The surface this binder covers belongs to an Rrf2 family transcriptional regulator from the Parcubacteria group. It takes in the start of the chain and the helix that follows, along with a loop leading into another helix, and it mixes charged side chains with small polar ones and exposed tyrosine.

The target sequence is: MKFSTKAEYGLRAIMHLADSDEPVSLASIAKIENISLAYLERIFAMLKKADLITSFKGVQGGYILSKPANQVNVAEIVQALEGELYKIDCAECNVTCCKVHPVWQKLYEQIDSTLNSITLKDLI

The binder is an antibody Fv, which starts as: VH: QVQLVQSGAEVKKPGSSVKVSCKASGGTFRDHAIHWVRQAPGQGLEWMGIIIPYRDEIYYNQRFKGRVTITADESTSTAYMELSSLRSEDTAVYYCARGLGPHQPSSGAAVWGQGTLVTVSS VL: DIVMTQTPLSLSVTPGQPASISCRSSQSTDNEDEFIVVHWYLQKPGQSPQLLIYEESTRASGVPDRFSGSGSGTDFTLKISRVEAEDVGVYYCMQSSESTSTFGQGTKLEIK

The predicted pose of the binder on its target:
């Protein structure tokens, strides 16, 4: 299983907010992580829509976490950036496909449980 | 200053293979995707594939499916493209190109090698 | 298969006059699931290609401000406000995603 670059880069980028007492600019994160600023802007727009980060405007602008790092779990970040990791529509699936669906559903439930057990604070 | 230096021109017979090297200097090799692009005489640019060392990912243009193998050796900062089962229409200049600072697959190809002429003739 | 269609395929311009090159994609860059963008390249005679504009509208380092890019969705445009002799060559648009890239056919720019 591979997570998208959105999830990987988003998690790496948001760590810069978890490790800072001050707002962090996207330009600084983009330079440090070697990520396109435009791509990082799209990623942070998704995180902001999920209420995981808050923006400040102006020359002292940047982003901060919306809540303390020990209250932000990795599952929230991955869900904001990847959406649902597994879904299947049995109406578009034959009988055999529907019979094996519980295997994948159980696997993805374990992945989600694992990610919910890790906070940004745990990664600092 | 980032530079991409490619191996020299090659003349090949139909049915054989060619392996073009692309040595990167400057920057961190693992932080940049490497595109491969070819240009037949008098023709436009044709994207062949990409290697993304940071993610251990390789993507190919499906038109070359089964004939192109892209690899990299991080210890020597060198990418390779091998094209097998050569035909006369594979005569082209082959370029490697490195993504603009960011190491993601969709970044623009900011630094280009000098090109490698591969001539396929009997 | 993604197709990038450039218009015109050939352009002859008097020095000092503007030029405009269009590129149309069979696949939209408006995609929530994938980062899809358009870049512009110039290949001068006898040279390797060079990046002019990346991500629709951002000029690459060292590119003069007479070059500008715009567009979204399926329609993209490269503009040169005042063509100079050094601008001669073939211009390519390219759509890039996380797994594939596709060039347009190229637009040859010549000076009258």
């Amino acid at each position: 299983m591979k997570f998208s670059t959105k999830a990987e880069y988003g998690l790496r980028a948001i760590m810069h907010l978890a490790d800072s007492d001050e707002p962090v600019s996207l330009a600084s994160i983009a330079k440090i992580e070697n990520i396109s600023l435009a791509y990082l802007e799209r990623i942070f727009a998704m995180l902001k829509k999920a209420d995981l980060i808050t923006s400040f405007k102006g020359v002292q602008g940047g982003y901060i976490l919306s809540k303390p790092a020990n209250q932000v779990n990795v599952a929230e970040i991955v869900q904001a950036l990847e959406g649902e990791l597994y879904k299947i529509d049995c109406a578009e699936c034959n009988v055999t496909c529907c019979k094996v669906h519980p295997v994948w559903q159980k696997l993805y439930e374990q992945i989600d449980s694992t990610l919910n057990s890790i906070t940004l604070k745990d990664l600092i | 200053q980032v530079q991409l230096v490619q191996s020299g021109a090659e003349v090949k017979k139909p049915g054989s293979s060619v392996k073009v090297s692309c040595k990167a200097s400057g920057g961190t090799f693992r932080d940049h995707a490497i595109h491969w692009v070819r240009q037949a005489p008098g023709q436009g640019l044709e994207w062949m594939g990409i290697i993304i060392p940071y993610r251990d990912e390789i993507y190919y243009n499906q038109r070359f499916k089964g004939r192109v193998t892209i690899t990299a050796d991080e210890s020597t900062s060198t990418a390779y493209m091998e094209l097998s089962s050569l035909r006369s229409e594979d005569t082209a200049v082959y370029y490697c190109a490195r993504g603009l600072g960011p190491h993601q697959p969709s970044s623009g190809a900011a630094v280009w090698g000098q090109g490698t002429l591969v001539t396929v003739s009997s | 298969d993604i197709v990038m269609t450039q218009t015109p395929l050939s352009l002859s311009v008097t020095p000092g006059q503007p030029a405009s090159i269009s590129c149309r994609s069979s696949q939209s860059t408006d995609n929530e699931d994938e980062f899809i963008v358009v870049h512009w390249y110039l290949q001068k005679p006898g040279q390797s290609p060079q990046l002019l504009i990346y991500e629709e509208s951002t000029r690459a380092s060292g590119v003069p401000d007479r070059f500008s890019g715009s567009g979204s969705g399926t329609d993209f445009t490269l503009k040169i406000s005042r063509v100079e002799a050094e601008d001669v060559g073939v211009y390519y648009c390219m759509q890039s995603s996380e797994s594939t890239s596709t060039f347009g056919q190229g637009t040859k720019l010549e000076i009258k």

Binder residues are marked heavy or light and numbered sequentially along each chain. Every structure and outcome here is a computed view of the interface, not a laboratory result. Each round edits the best design so far, called the reference, and is compared with it.

Q: If heavy Tyr54Leu and heavy Arg55His are made, does binding suffer?

A: Yes, predicted binding suffers greatly. In the reference, heavy Tyr54 hydrogen-bonds to target Glu8 and Arg12, while heavy Arg55 forms a salt bridge with target Glu8 and hydrogen bonds with target Lys2 and Phe3. Leucine has no hydroxyl, and histidine is shorter than arginine and mostly neutral. The variant cannot be placed reliably, so lost polar contacts are only an inference.

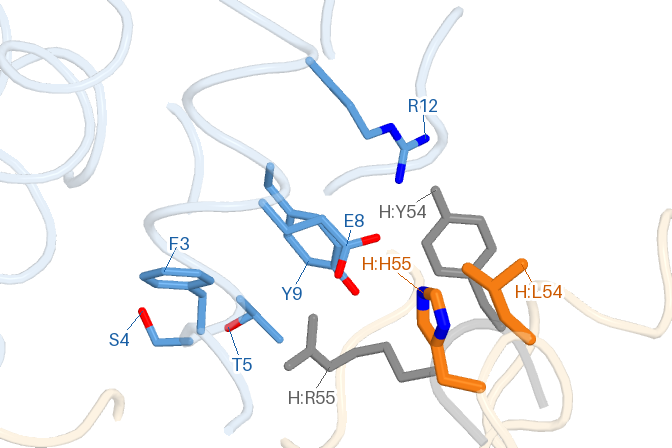
Heavy Arg55His and Tyr54Leu are laid onto the reference pose, with old side chains gray, new ones orange, and target residues, including Glu8 and Arg12, blue. Dashes in these pictures mark polar contacts in a single prediction; the text goes by what most predictions agree on, which may be fewer bonds.

Q: True or false: heavy Asp31Asn with light Glu55His strengthens binding.

A: False; modelled binding gets much weaker. Heavy Asp31 has a backbone hydrogen bond with target Asn34, and light Glu55 hydrogen-bonds to target Ser36. No dependable pose emerges afterward. A carboxylate is a good partner for a serine hydroxyl and may be missed, but either edit could be responsible.

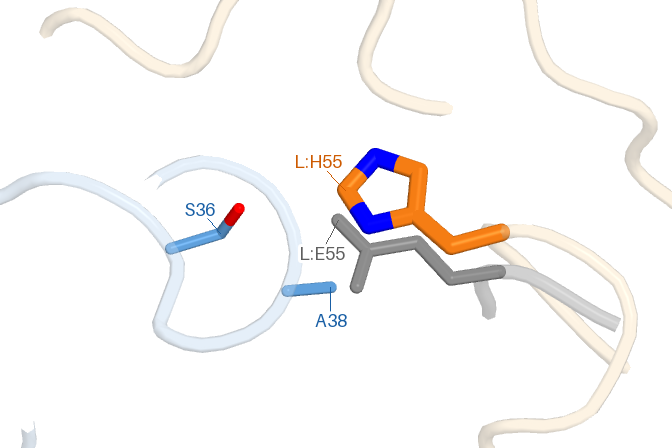
Light Glu55His is shown beside target Ser36 and Ala38.

Q: Is heavy Asp31Leu with heavy Arg55Gly deleterious?

A: Yes, it is predicted to be strongly deleterious. Leucine puts a nonpolar group near target Asn34, and glycine removes the side chain that pairs with target Glu8. The new contacts are uncertain, though another setback involving heavy Arg55 suggests that the arginine matters.

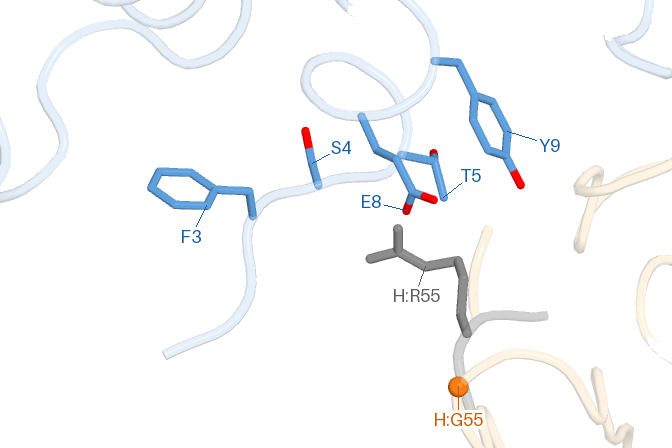
Heavy Arg55Gly is laid onto the reference pose near target Phe3, Thr5 and Glu8.

Q: Suppose heavy Tyr54Asp and heavy Gln104His are introduced. What happens to binding?

A: Computed binding stays about the same, and the reference is kept. Heavy Asp54 gives up the tyrosine's contacts and sits near the like charge of target Glu8. Heavy His104 makes no lasting contact, whereas the glutamine rests against target Ser36 and Tyr39. The contacts do not explain this tolerance, but it suggests that heavy Tyr54 is dispensable.

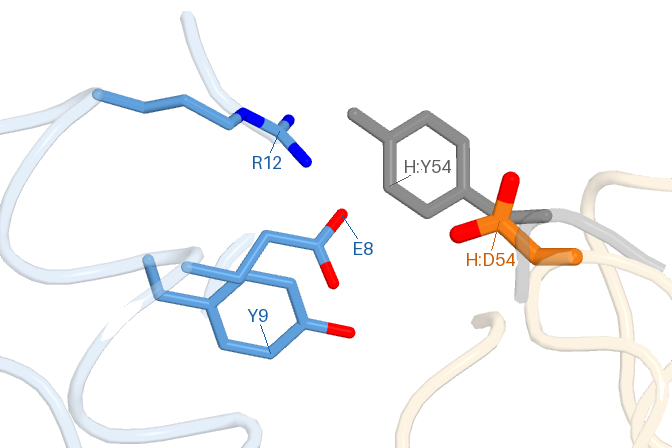
Heavy Tyr54Asp appears with target Glu8, Tyr9 and Arg12.

Q: After light Glu32Asp and light Glu98Leu, is this a worse binder than the reference?

A: Yes, it is expected to bind far worse. Light Glu32 only grazes target Lys6, as light Glu98 does target Thr5 and Tyr39. One edit shortens an acid and the other removes a charge. The variant has no trustworthy pose, and such faint contacts do not account for so large a drop.

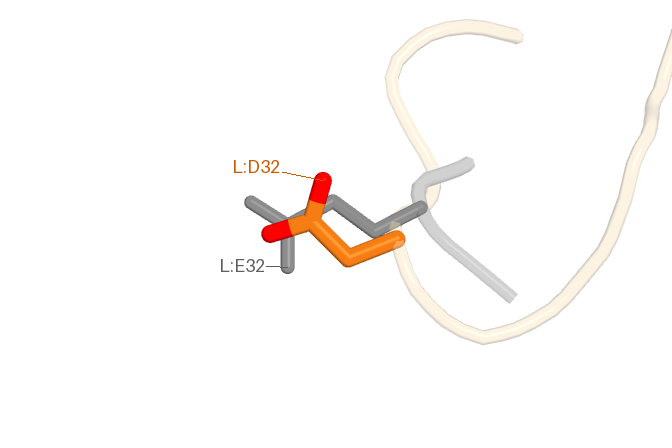
Light Glu32Asp is shown with no target residue close enough to draw.

Q: Would binding suffer with heavy Asp31Asn and light Phe35Ser?

A: Yes, in the prediction it suffers badly. Light Phe35 lies against target Ala38, Tyr39 and Arg42, a helical patch that serine is probably too small and polar to cover. However, the variant's placement is unresolved, and the heavy edit beside target Asn34 may share the blame.

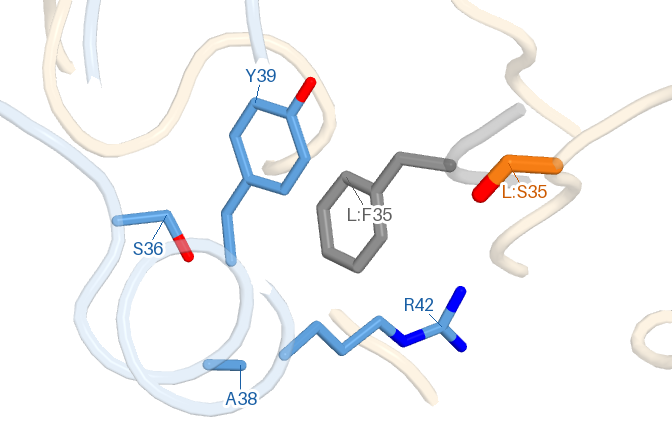
Light Phe35Ser is overlaid on the reference pose by target Ala38, Tyr39 and Arg42.

Q: True or false: light Glu32Asp with light Ile36Pro improves binding.

A: False; predicted binding is far weaker. The original residues merely brush target Lys6 and Arg42, respectively, and the new ones cannot be located with confidence. Proline might distort this light-chain loop, but light Glu32Asp also features in an earlier large loss.

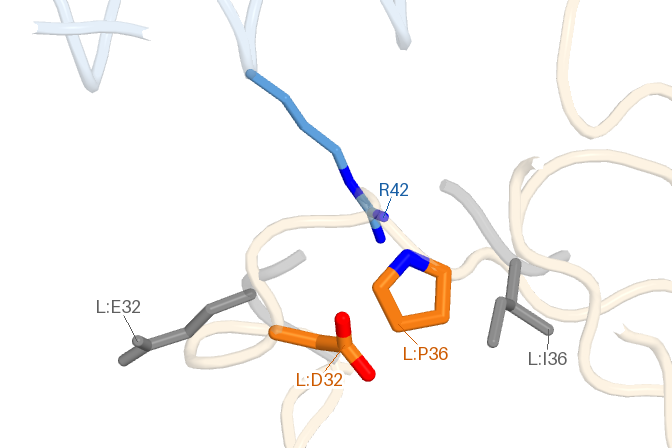
Light Glu32Asp and Ile36Pro are drawn with target Arg42.

Q: Is light Asn31Ser with light Phe35Thr harmful to binding?

A: Yes, the computed harm is large. Light Asn31 only skims target Arg42, so the likelier cause is removing the light Phe35 ring from the target helix. There is no reliable pose to confirm this, but both serine and threonine at that position accompany steep declines.

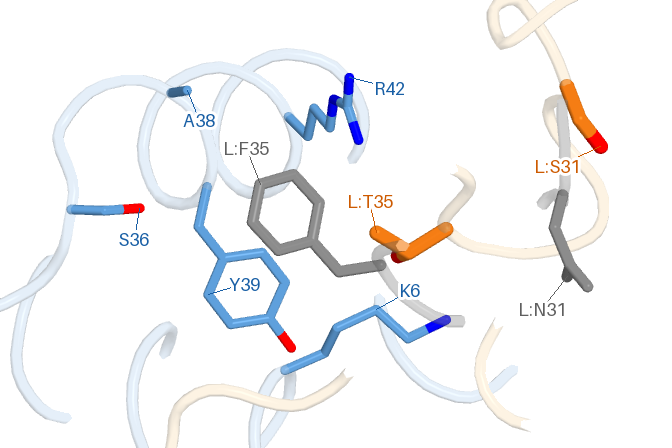
Light Phe35Thr and Asn31Ser appear near target Ala38, Tyr39 and Arg42.

Q: What happens to binding when heavy Asp31Glu and light Glu98Ile go in?

A: Modelled binding decreases sharply. The acid beside target Asn34 grows longer, and the one at the fringe of target Thr5 and Tyr39 turns nonpolar. The resulting arrangement is unclear. As with leucine earlier, light position 98 may miss a side chain that can accept hydrogen bonds from those hydroxyls.

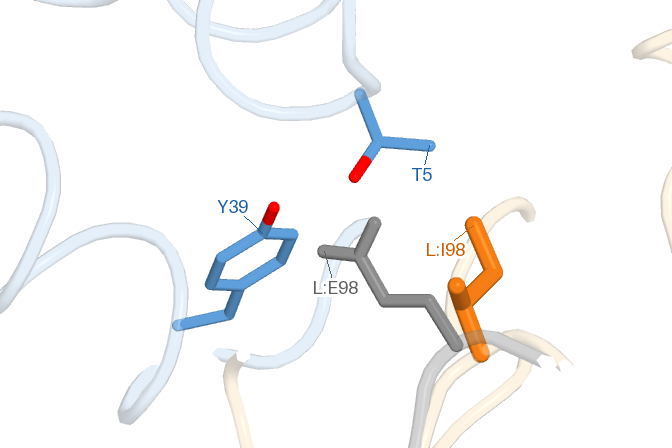
Light Glu98Ile is set onto the reference pose beside target Thr5 and Tyr39.

Q: With heavy Gly101Phe and light Ile36Thr, does the design bind worse than the reference?

A: No, it is predicted to bind better, and it becomes the reference. Heavy Gly101 hardly reaches target Asn34, whereas phenylalanine lies across target Asn34, Ile35 and Ser36, plausibly filling empty space along that loop. Light position 36 goes from a faint touch on target Arg42 to no stable contact.

Elsewhere, heavy Pro102 gains a backbone hydrogen bond with target Tyr9, and heavy His103 gains hydrogen bonds with target Thr5 and Glu8. Heavy Tyr54 loses its bonds to target Glu8 and Arg12. The new ring is an appealing explanation, but neither edit is tested alone.

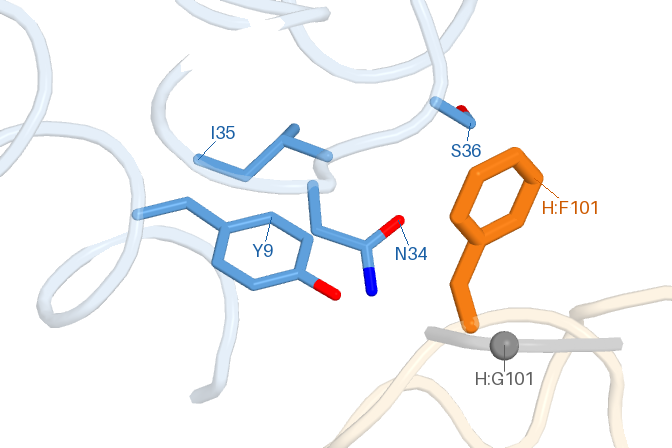
Heavy Gly101Phe is shown by target Asn34, Ile35 and Ser36, with the old binder laid onto the new pose.

Q: If heavy Phe101Trp and light Glu55Asp are made, does binding suffer?

A: No, computed binding improves, and both edits carry forward. Tryptophan covers the same target loop as phenylalanine, and light Asp55 keeps the hydrogen bond to target Ser36 and the contact with target Ala38. These unchanged partners do not explain the gain.

Farther away, heavy Gln104 settles against target Thr5, and light Thr29 and Glu32 gain backbone hydrogen bonds with target Arg42 and Lys6, respectively. Light Asn31 and Glu32 lose theirs with target Arg42, and light Phe35 leaves target Ala38. The binder may be seating itself differently.

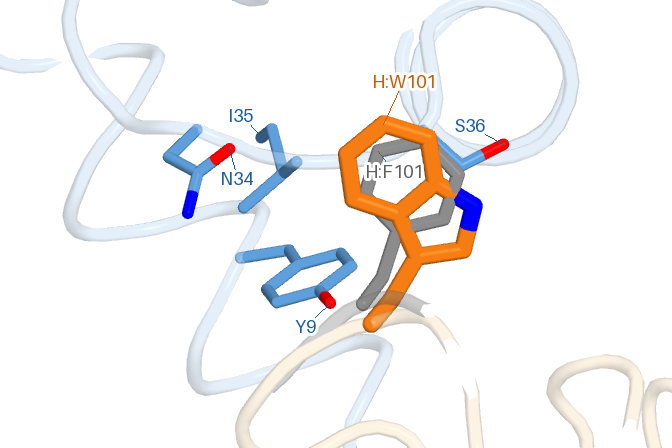
Heavy Phe101Trp appears with target Tyr9, Asn34, Ile35 and Ser36.

Q: True or false: heavy Trp101Phe with light Val37Phe strengthens binding.

A: True; predicted binding improves, making this the reference. Heavy position 101 returns to phenylalanine and keeps its loop contacts. Light Val37 meets only target Tyr39, while light Phe37 also reaches target Ala38 and Arg42. Light Glu56 gains a salt bridge with target Arg42, and light Glu98 loses a hydrogen bond to the backbone of target Thr5. Broader coverage of the helix probably helps, though the two edits are not separated.

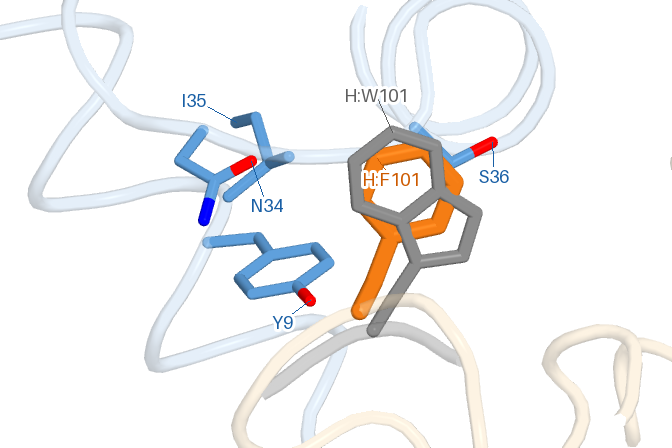
Heavy Trp101Phe is drawn beside target Tyr9, Asn34, Ile35 and Ser36.

Q: Is heavy Asp56Glu with light Phe37Leu deleterious?

A: Yes, it is modelled as deleterious, and the reference stands. Either acid at heavy position 56 just grazes target Lys2. Light Leu37, however, only brushes the helix that the phenylalanine presses against. This suggests that the patch needs the breadth of a ring as well as hydrophobicity.

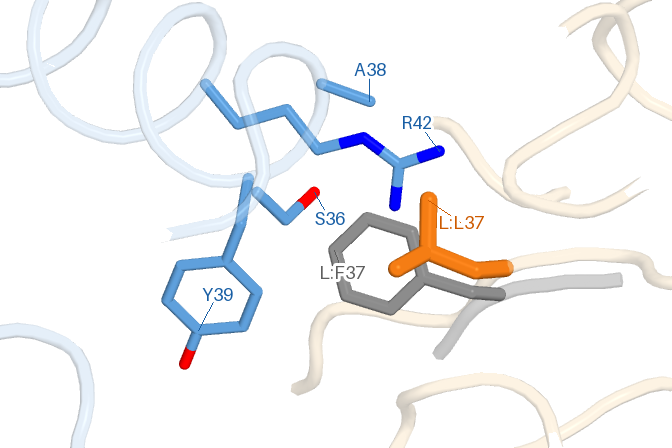
Light Phe37Leu is shown with target Ser36, Ala38, Tyr39 and Arg42.

Q: Suppose heavy Arg55Glu and light Thr29His are introduced. What happens to binding?

A: Predicted binding decreases, so neither edit is kept. Heavy Glu55 forms a salt bridge with target Lys2 in place of the arginine's hydrogen bonds with target Lys2 and Thr5. Light His29 loses the threonine's backbone hydrogen bond with target Arg42. Although light Phe35 gains contact with target Ile43, heavy His103 lets go of target Glu8 and heavy Gln104 leaves target Tyr9. The new charge pair apparently cannot repay these losses.

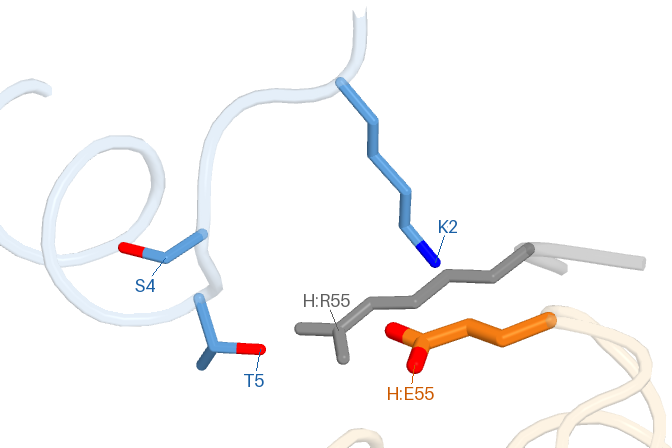
Heavy Arg55Glu appears beside target Lys2, Ser4 and Thr5.

The best design overall comes from round twelve: VH: QVQLVQSGAEVKKPGSSVKVSCKASGGTFRDHAIHWVRQAPGQGLEWMGIIIPYRDEIYYNQRFKGRVTITADESTSTAYMELSSLRSEDTAVYYCARGLFPHQPSSGAAVWGQGTLVTVSS VL: DIVMTQTPLSLSVTPGQPASISCRSSQSTDNEDEFTFVHWYLQKPGQSPQLLIYDESTRASGVPDRFSGSGSGTDFTLKISRVEAEDVGVYYCMQSSESTSTFGQGTKLEIK

It carries heavy Gly101Phe and light Ile36Thr, Val37Phe and Glu55Asp. It is predicted to bind far better than the start, with moderate confidence in the modelled interface.

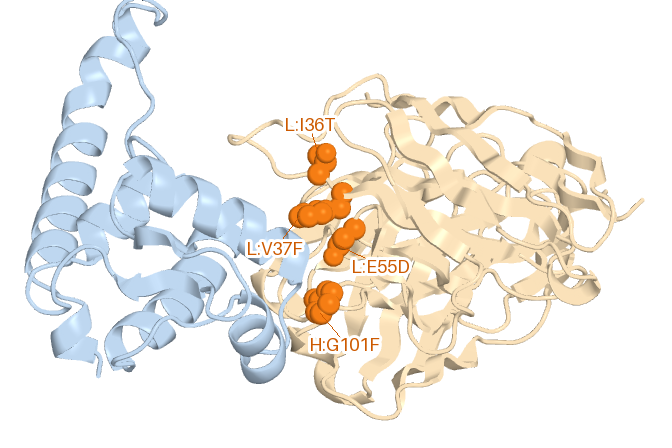
The final complex shows the target in pale blue, the binder in pale orange, and side chains that differ from the start as orange spheres.

What, then, does this target want? The predictions favor aromatic side chains in two places: heavy position 101, where phenylalanine or tryptophan covers target Asn34 to Ser36, and light positions 35 and 37, where phenylalanines lie against target Tyr39 and Arg42. Around them they favor polar partners, with heavy Arg55 and Pro102 to Gln104 engaging the target's opening stretch. On the light chain, acids serve: Asp55 meets target Ser36, Glu56 meets target Arg42, Glu32 meets target Lys49, and Glu98 meets target Thr5 and Tyr39.

Because the edits come in pairs, what to avoid is less certain. The predictions lean against shrinking either light-chain ring, replacing heavy Arg55 or Asp31, shortening light Glu32, and making light position 98 nonpolar.